# Substitutions at the interface of a minibinder with a DUF6388 family protein

The surface the binder covers is largely helical, with an adjoining loop, and mixes aromatic and aliphatic side chains with polar and charged ones. It belongs to a DUF6388 family protein from Enterobacteriaceae. All structures and effects described here are model predictions, and none has been checked by experiment.

Target sequence: MTIDDCFKTARELFVKNNAQLMNRIQHEAIMHAQNVGLSEEQFCELETNKHFAQYLTKHSDDPTVSVIRLMAPDNTTRKELLLGYYRTVSQHLGISVESYFAMNSISISDL

Starting binder sequence: SMSINELVKIAVERLKKRGLINASEEEVRKVVEEVLEEVGFDKSEPHVDYLVYFVLEKLIKLRKQ

In silico complex, binder last:
């Protein structure tokens, strides 16, 4: 399971679990898509992405952490995905993952 | 490759430096596109469309102070 898989699966589940919202978005697309120069499908896609992004920010300030925590099937997979992600981020910043954890108040026991 | 959270932070800081905390979605999209081009981000990555909205959410929090 990859981080991209987590994003795709979380979005699919969000859509499945929010049928009333999806119906409202469809209605809004019928009423407004042409006014903003979009197809109904394009309008629905963008509005769904907006609501999904809002949903993810409720779980943490980092949407990648949010999708990993939502979609990892077990504690071992969650910890591996989070650690791999934090190593990638720390590498881009040019610091150790341990320094990144300290700066961001991340405890390895809480992964 | 650069993480989504790093890209969001860069875009938010750029908007703040330009005095655009109250930027529209379109203005935010233009800044996100600038950041993606500068870092050489692969636009085929599936989450590019979320970046605009993640940035907007950060700006909304900043507007509330």
């Amino acid at each position: 399971m990859t981080i991209d898989d987590c994003f795709k699966t979380a979005r699919e589940l969000f859509v499945k679990n929010n049928a009333q919202l999806m119906n409202r978005i469809q209605h809004e697309a019928i009423m407004h898509a042409q006014n903003v120069g979009l197809s109904e499908e394009q309008f629905c896609e963008l509005e769904t992405n907006k609501h999904f992004a809002q949903y993810l920010t409720k779980h943490s300030d980092d949407p990648t952490v949010s999708v990993i925590r939502l979609m990892a099937p077990d504690n071992t997979t969650r910890k591996e995905l989070l650690l791999g992600y934090y190593r990638t981020v720390s590498q881009h910043l040019g610091i150790s993952v341990e320094s990144y954890f300290a700066m961001n108040s991340i405890s390895i026991s809480d992964l | 490759s650069m993480s989504i959270n790093e890209l969001v932070k860069i875009a938010v800081e750029r908007l703040k430096k330009r005095g655009l905390i109250n930027a529209s979605e379109e203005e935010v999209r233009k800044v996100v596109e600038e950041v993606l081009e500068e870092v050489g981000f692969d636009k085929s990555e599936p989450h590019v469309d979320y970046l605009v909205y993640f940035v907007l959410e950060k700006l909304i929090k900043l507007r509330k102070q």

The 65-residue binder meets the target through helix 3 and its N-terminus, including the start of helix 1. Each candidate carries several substitutions and is compared with the baseline, the best design so far. Target residues are labelled as such; all others belong to the binder.

## The face of helix 3

M2Y+D49L+Y50L is predicted to be deleterious. In the baseline, Y50 on helix 3 rests against target F7, R11, N49 and F52, while M2 and D49 only graze target H92 and N49, respectively. The candidate has no reliable binding pose, so its contacts cannot show which change is responsible.

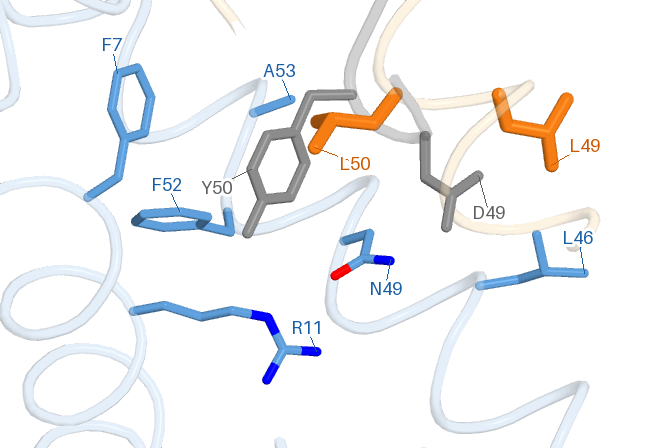
Y50L and D49L near target F7, R11, N49 and F52, with old side chains in gray, new ones in orange and target residues in blue. The close-ups each come from a single predicted structure, whose polar contacts are dashed; the text goes by what most predictions agree on, which may be fewer bonds.

For I4W+D49H+E57N, the predicted effect is deleterious, and the complex is again uncertain. I4 on helix 1 lies against target F7, where tryptophan would need much more room. E57 on helix 3 hydrogen-bonds to target Q54, which the shorter asparagine may not reach.

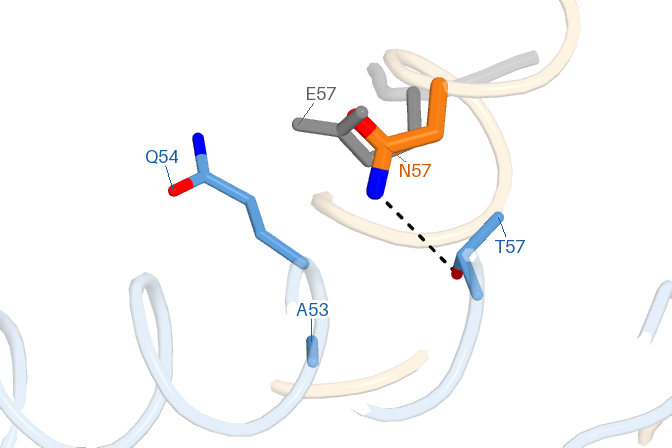
E57N beside target A53, Q54 and T57.

Y50F+Y53F+E57M is also predicted to be deleterious, with no dependable pose. The rings that meet target F7 and F52 (Y50) and target N49 and K50 (Y53) remain but lose their hydroxyls, and methionine gives up the polar group that bonds to target Q54. Making this face uniformly nonpolar may suit a mixed surface poorly.

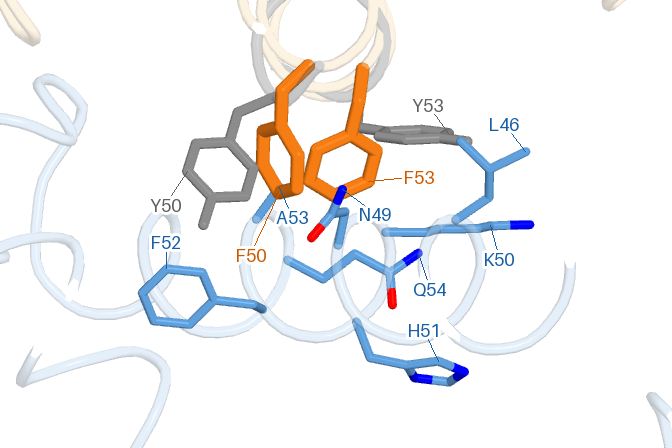
Y50F and Y53F near target N49, K50 and F52, with the candidate overlaid on the baseline pose.

The prediction for S1H+Y53I+F54N is deleterious. S1 bonds to target H92 through its backbone, which histidine could also do. On helix 3, however, the candidate removes both the ring beside target K50 and the ring covering target A53, L56, T57 and P63. Lost nonpolar packing may explain why no clear pose emerges.

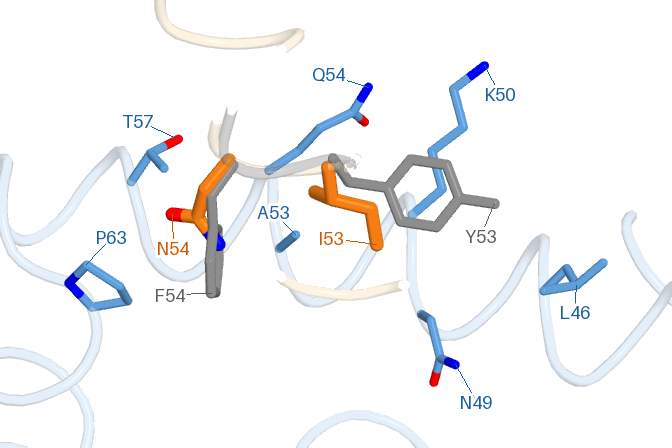
Y53I and F54N near target K50, A53, T57 and P63, superimposed on the baseline pose.

S3I+P46A+Y50Q is predicted to be deleterious and leaves the binder's placement unresolved. S3, in the N-terminal loop, touches target Y85, and P46, early in helix 3, has no persistent partner. Glutamine at 50 would bring a polar amide to target F7 and F52, plausibly a poor match for their rings.

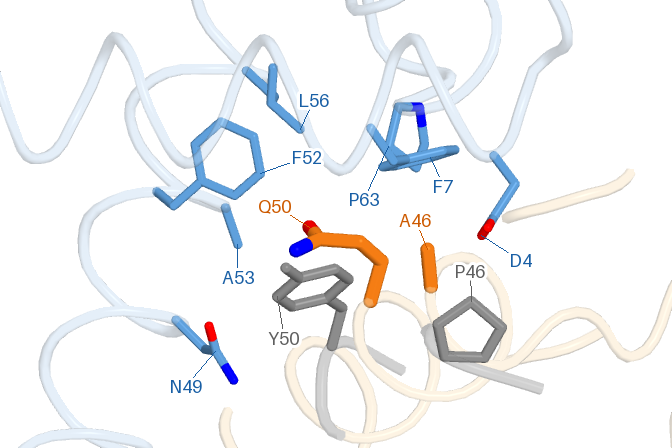
Y50Q and P46A near target D4, F7, N49 and F52.

S3T+D49E+Y53Q is predicted to be strongly beneficial and becomes the baseline. T3 keeps the contact with target Y85. The longer E49 lies against target L46 and N49, where aspartate only brushed the latter, and Q53 shifts from the tyrosine's partners, target N49 and K50, to target K50 and A53. A slimmer, flexible side chain at 53 may let the helix seat better, although no substitution is tested alone.

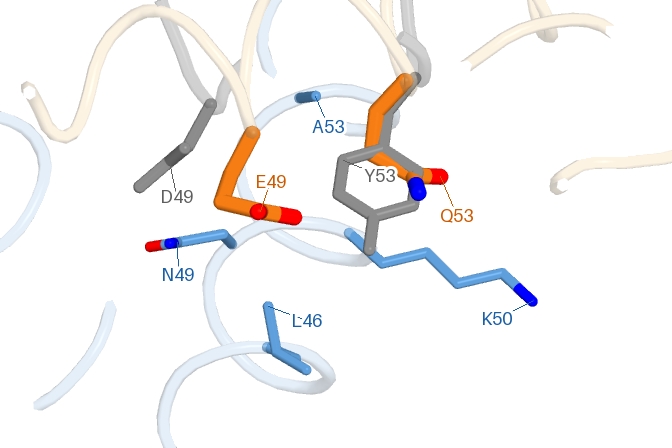
Y53Q and D49E against target L46, N49, K50 and A53.

M2P+Y50L+Q53Y has a strongly deleterious predicted effect, with no credible pose. M2 has no lasting target contact. The other substitutions remove the ring lying on target F7, N49 and F52 and restore the bulky tyrosine beside target K50 and A53. The result is consistent with a preference for glutamine at 53 but does not isolate it.

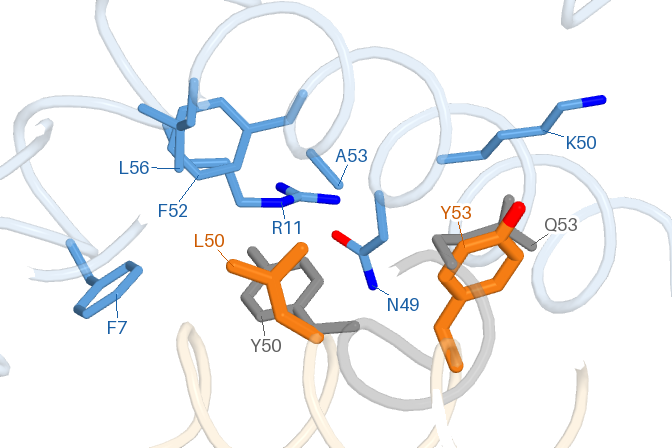
Y50L and Q53Y near target F7, K50, F52 and A53.

P46L+E49D+Y50I is predicted to be strongly beneficial, and all three substitutions are carried forward. Where proline had no steady contact, L46 lies on target R11, N49 and F52. I50 keeps target F7 but exchanges target N49 and F52 for target L56 and P63. The two aliphatic side chains thus appear to divide the tyrosine's former surface and extend it. D49, the starting residue, gives up target L46 but hydrogen-bonds to target N49.

Elsewhere, I4 and N5 gain contact with target P63, and N5 hydrogen-bonds to target D62. F54 leaves target A53, and K58 loses its bond to the backbone of target D61.

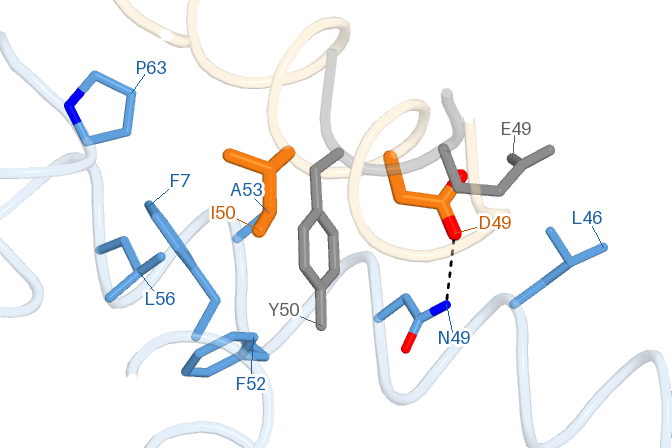
Y50I and E49D among target F7, N49, F52, L56 and P63.

## Helix 1 and the approach to helix 3

I4P+I10M+L56E is predicted to be strongly deleterious, and the binder has no well-defined position. Of these residues, only I4 touches the target consistently, at target P63. Proline could distort the start of helix 1, while changing I10 or putting a charge at L56 could disturb the binder's own packing.

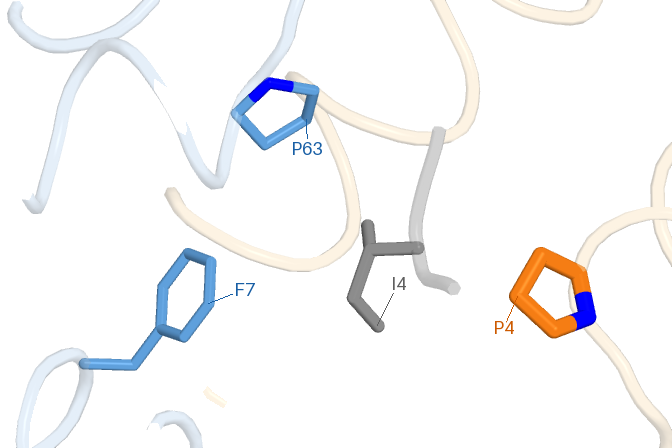
I4P near target F7 and P63, with the candidate placed on the baseline pose.

For S24T+F41V+E45P, the predicted effect is neutral, and the baseline stays. Loop positions 24 and 41 have no steady target contact before or after. Proline at the start of helix 3 removes a carboxylate near the like-charged target E45 and only skims target N49. H47 gains contact with target F7 and K58 forms a salt bridge to target D61, but S1 loses its bond to target H92, so gains and losses may offset each other.

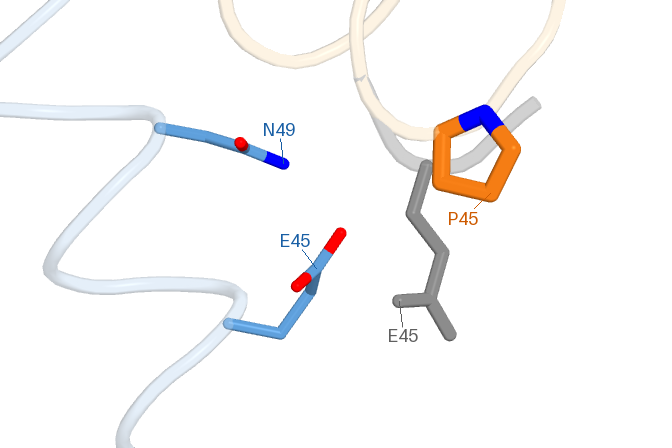
E45P beside target E45 and N49.

S44E+E45P+Q53V is predicted to be strongly deleterious, with no reliable pose. Because the preceding candidate tolerates E45P, the other changes are likelier causes. In this baseline, Q53 lies against target A53 and hydrogen-bonds to target Q54, a bond valine's side chain cannot make. Loop residue S44 has no regular partner, but glutamate there adds negative charge just before helix 3.

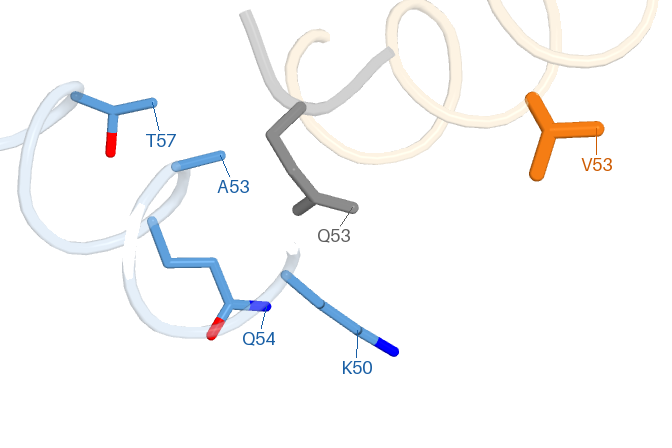
Q53V near target K50, A53, Q54 and T57, overlaid on the baseline pose.

## Contacts around the target's acidic loop

The predicted outcome of T3R+N5Y+F54H is strongly deleterious. T3 rests on target Y85, N5 bonds to target D62 and touches target P63, and F54 covers target L56, T57, D61 and P63. The candidate yields no trustworthy pose, perhaps because larger residues crowd the N-terminal contacts or because histidine is too polar for the site of F54.

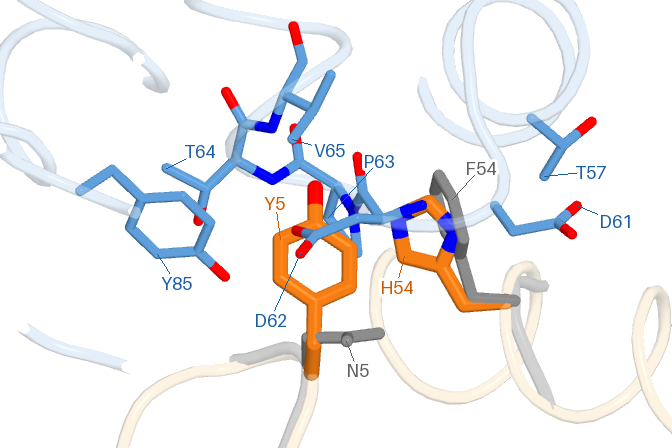
F54H and N5Y near target T57, D61, D62 and P63, superimposed on the baseline pose.

I4L+D49K+F54Q is likewise predicted to be strongly deleterious, with an uncertain complex. Leucine changes the branching of the side chain on target P63, and lysine reverses the charge of the residue bonded to target N49. Glutamine replaces the ring on target L56 and P63, probably sacrificing nonpolar packing.

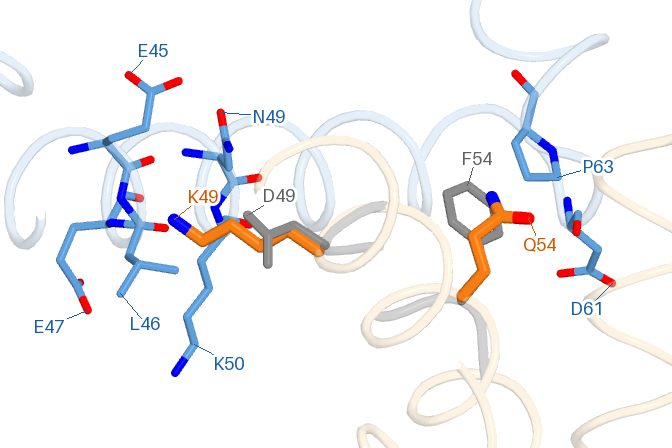
F54Q and D49K near target N49, K50, D61 and P63, placed on the baseline pose.

## Helix 3 along the target's nonpolar patch

T3H+E45D+L46F is predicted to be deleterious, although the candidate keeps a defined pose. H3 retains target Y85, adds target V89 and hydrogen-bonds to target T88. D45 barely reaches target N49, and the like-charge contact with target E45 is gone. F46 keeps target R11 and F52 while trading target N49 for target F7. These contacts look reasonable and do not explain the decline.

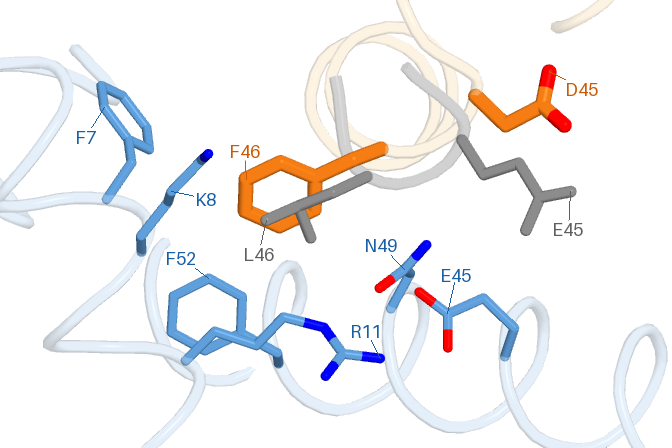
L46F and E45D near target F7, R11, E45, N49 and F52.

L46P+I50Y+L62A is predicted to be strongly deleterious and gives no convincing pose. It restores the starting residues at 46 and 50, removing the leucine on target R11, N49 and F52 and the isoleucine on target F7, L56 and P63. This supports the value of the pair, though shortening L62, which has no steady target contact, could also weaken the fold.

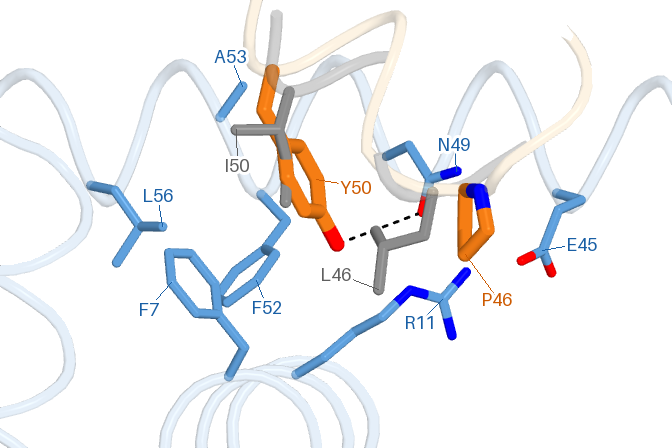
I50Y and L46P near target F7, R11, F52 and L56.

With I4R+I50M+F54Y, the prediction is strongly deleterious and the pose indeterminate. All three baseline residues converge on target P63. A charge at 4, a more flexible chain at 50 and an added hydroxyl at 54 could each upset this nonpolar cluster.

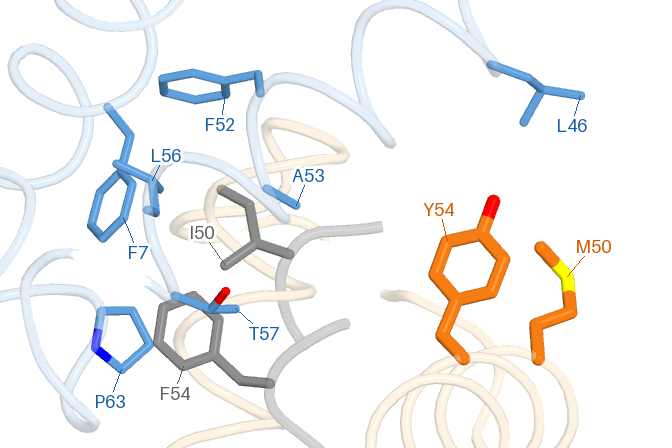
F54Y and I50M near target F7, L56, T57 and P63, overlaid on the baseline pose.

L46T+F54L+K61N is predicted to be strongly deleterious, again without a dependable pose. Threonine offers less nonpolar surface to target F52, and asparagine cannot keep the salt bridge from K61, late in helix 3, to target D61. Leucine at 54 remains hydrophobic but may not reproduce the ring's fit against target L56 and P63.

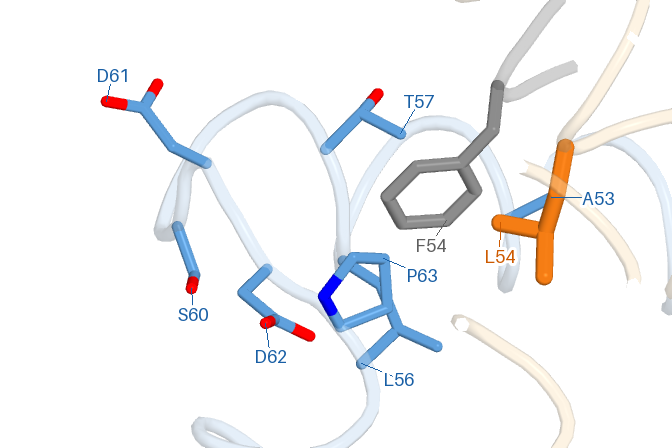
F54L among target L56, T57, D61 and P63.

N5D+L46F+I50F has a strongly deleterious predicted effect, and no clear complex forms in the model. Aspartate puts a negative charge where N5 bonds to the acidic target D62. F46 is compatible with a defined pose in an earlier candidate, but a second ring one turn away may crowd target F7.

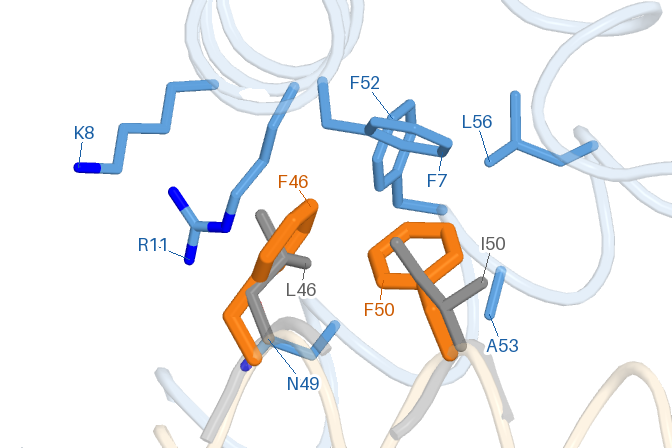
I50F and L46F near target F7, R11, F52 and L56, superimposed on the baseline pose.

## The resulting interface

The best design comes from S3T+D49E+Y53Q followed by P46L+E49D+Y50I, and so differs from the start by S3T+P46L+Y50I+Y53Q. It is predicted to be far better than the starting binder, with a confidently modelled interface.

Final binder sequence: SMTINELVKIAVERLKKRGLINASEEEVRKVVEEVLEEVGFDKSELHVDILVQFVLEKLIKLRKQ

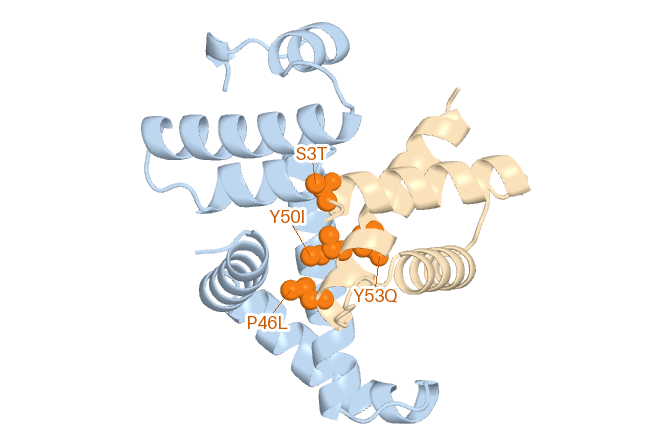
The final complex, with the target in pale blue, the binder in pale orange and the side chains that differ from the start as orange spheres.

The predictions favor a nonpolar stripe along helix 3: leucine at 46 against target R11, N49 and F52, isoleucine at 50 against target F7, L56 and P63, and phenylalanine at 54 against target L56, T57, D61 and P63. I4 joins this cluster at target P63. Shape appears to matter as well as hydrophobicity, since every candidate that replaces I4, I50 or F54 fares worse, even with a similar side chain.

Around the stripe, the models favor polar partners: an acidic residue at 49 for target N49, glutamine at 53 for target Q54, asparagine at 5 for target D62, and lysines or similar basic groups near the target's acidic loop, as with K61 at target D61. In the final model, E25 also pairs with target K50, E57 lies on target T57, T3 rests on target Y85, and S1 and E6 bond to target H92. Positions 24, 41 and 45 appear more tolerant.

The predictions argue against aromatic residues at 50 and 53, polar replacements within the stripe, and a negative charge facing target D62. Because the substitutions always come in groups, these preferences are inferences from combinations and not established effects of single residues.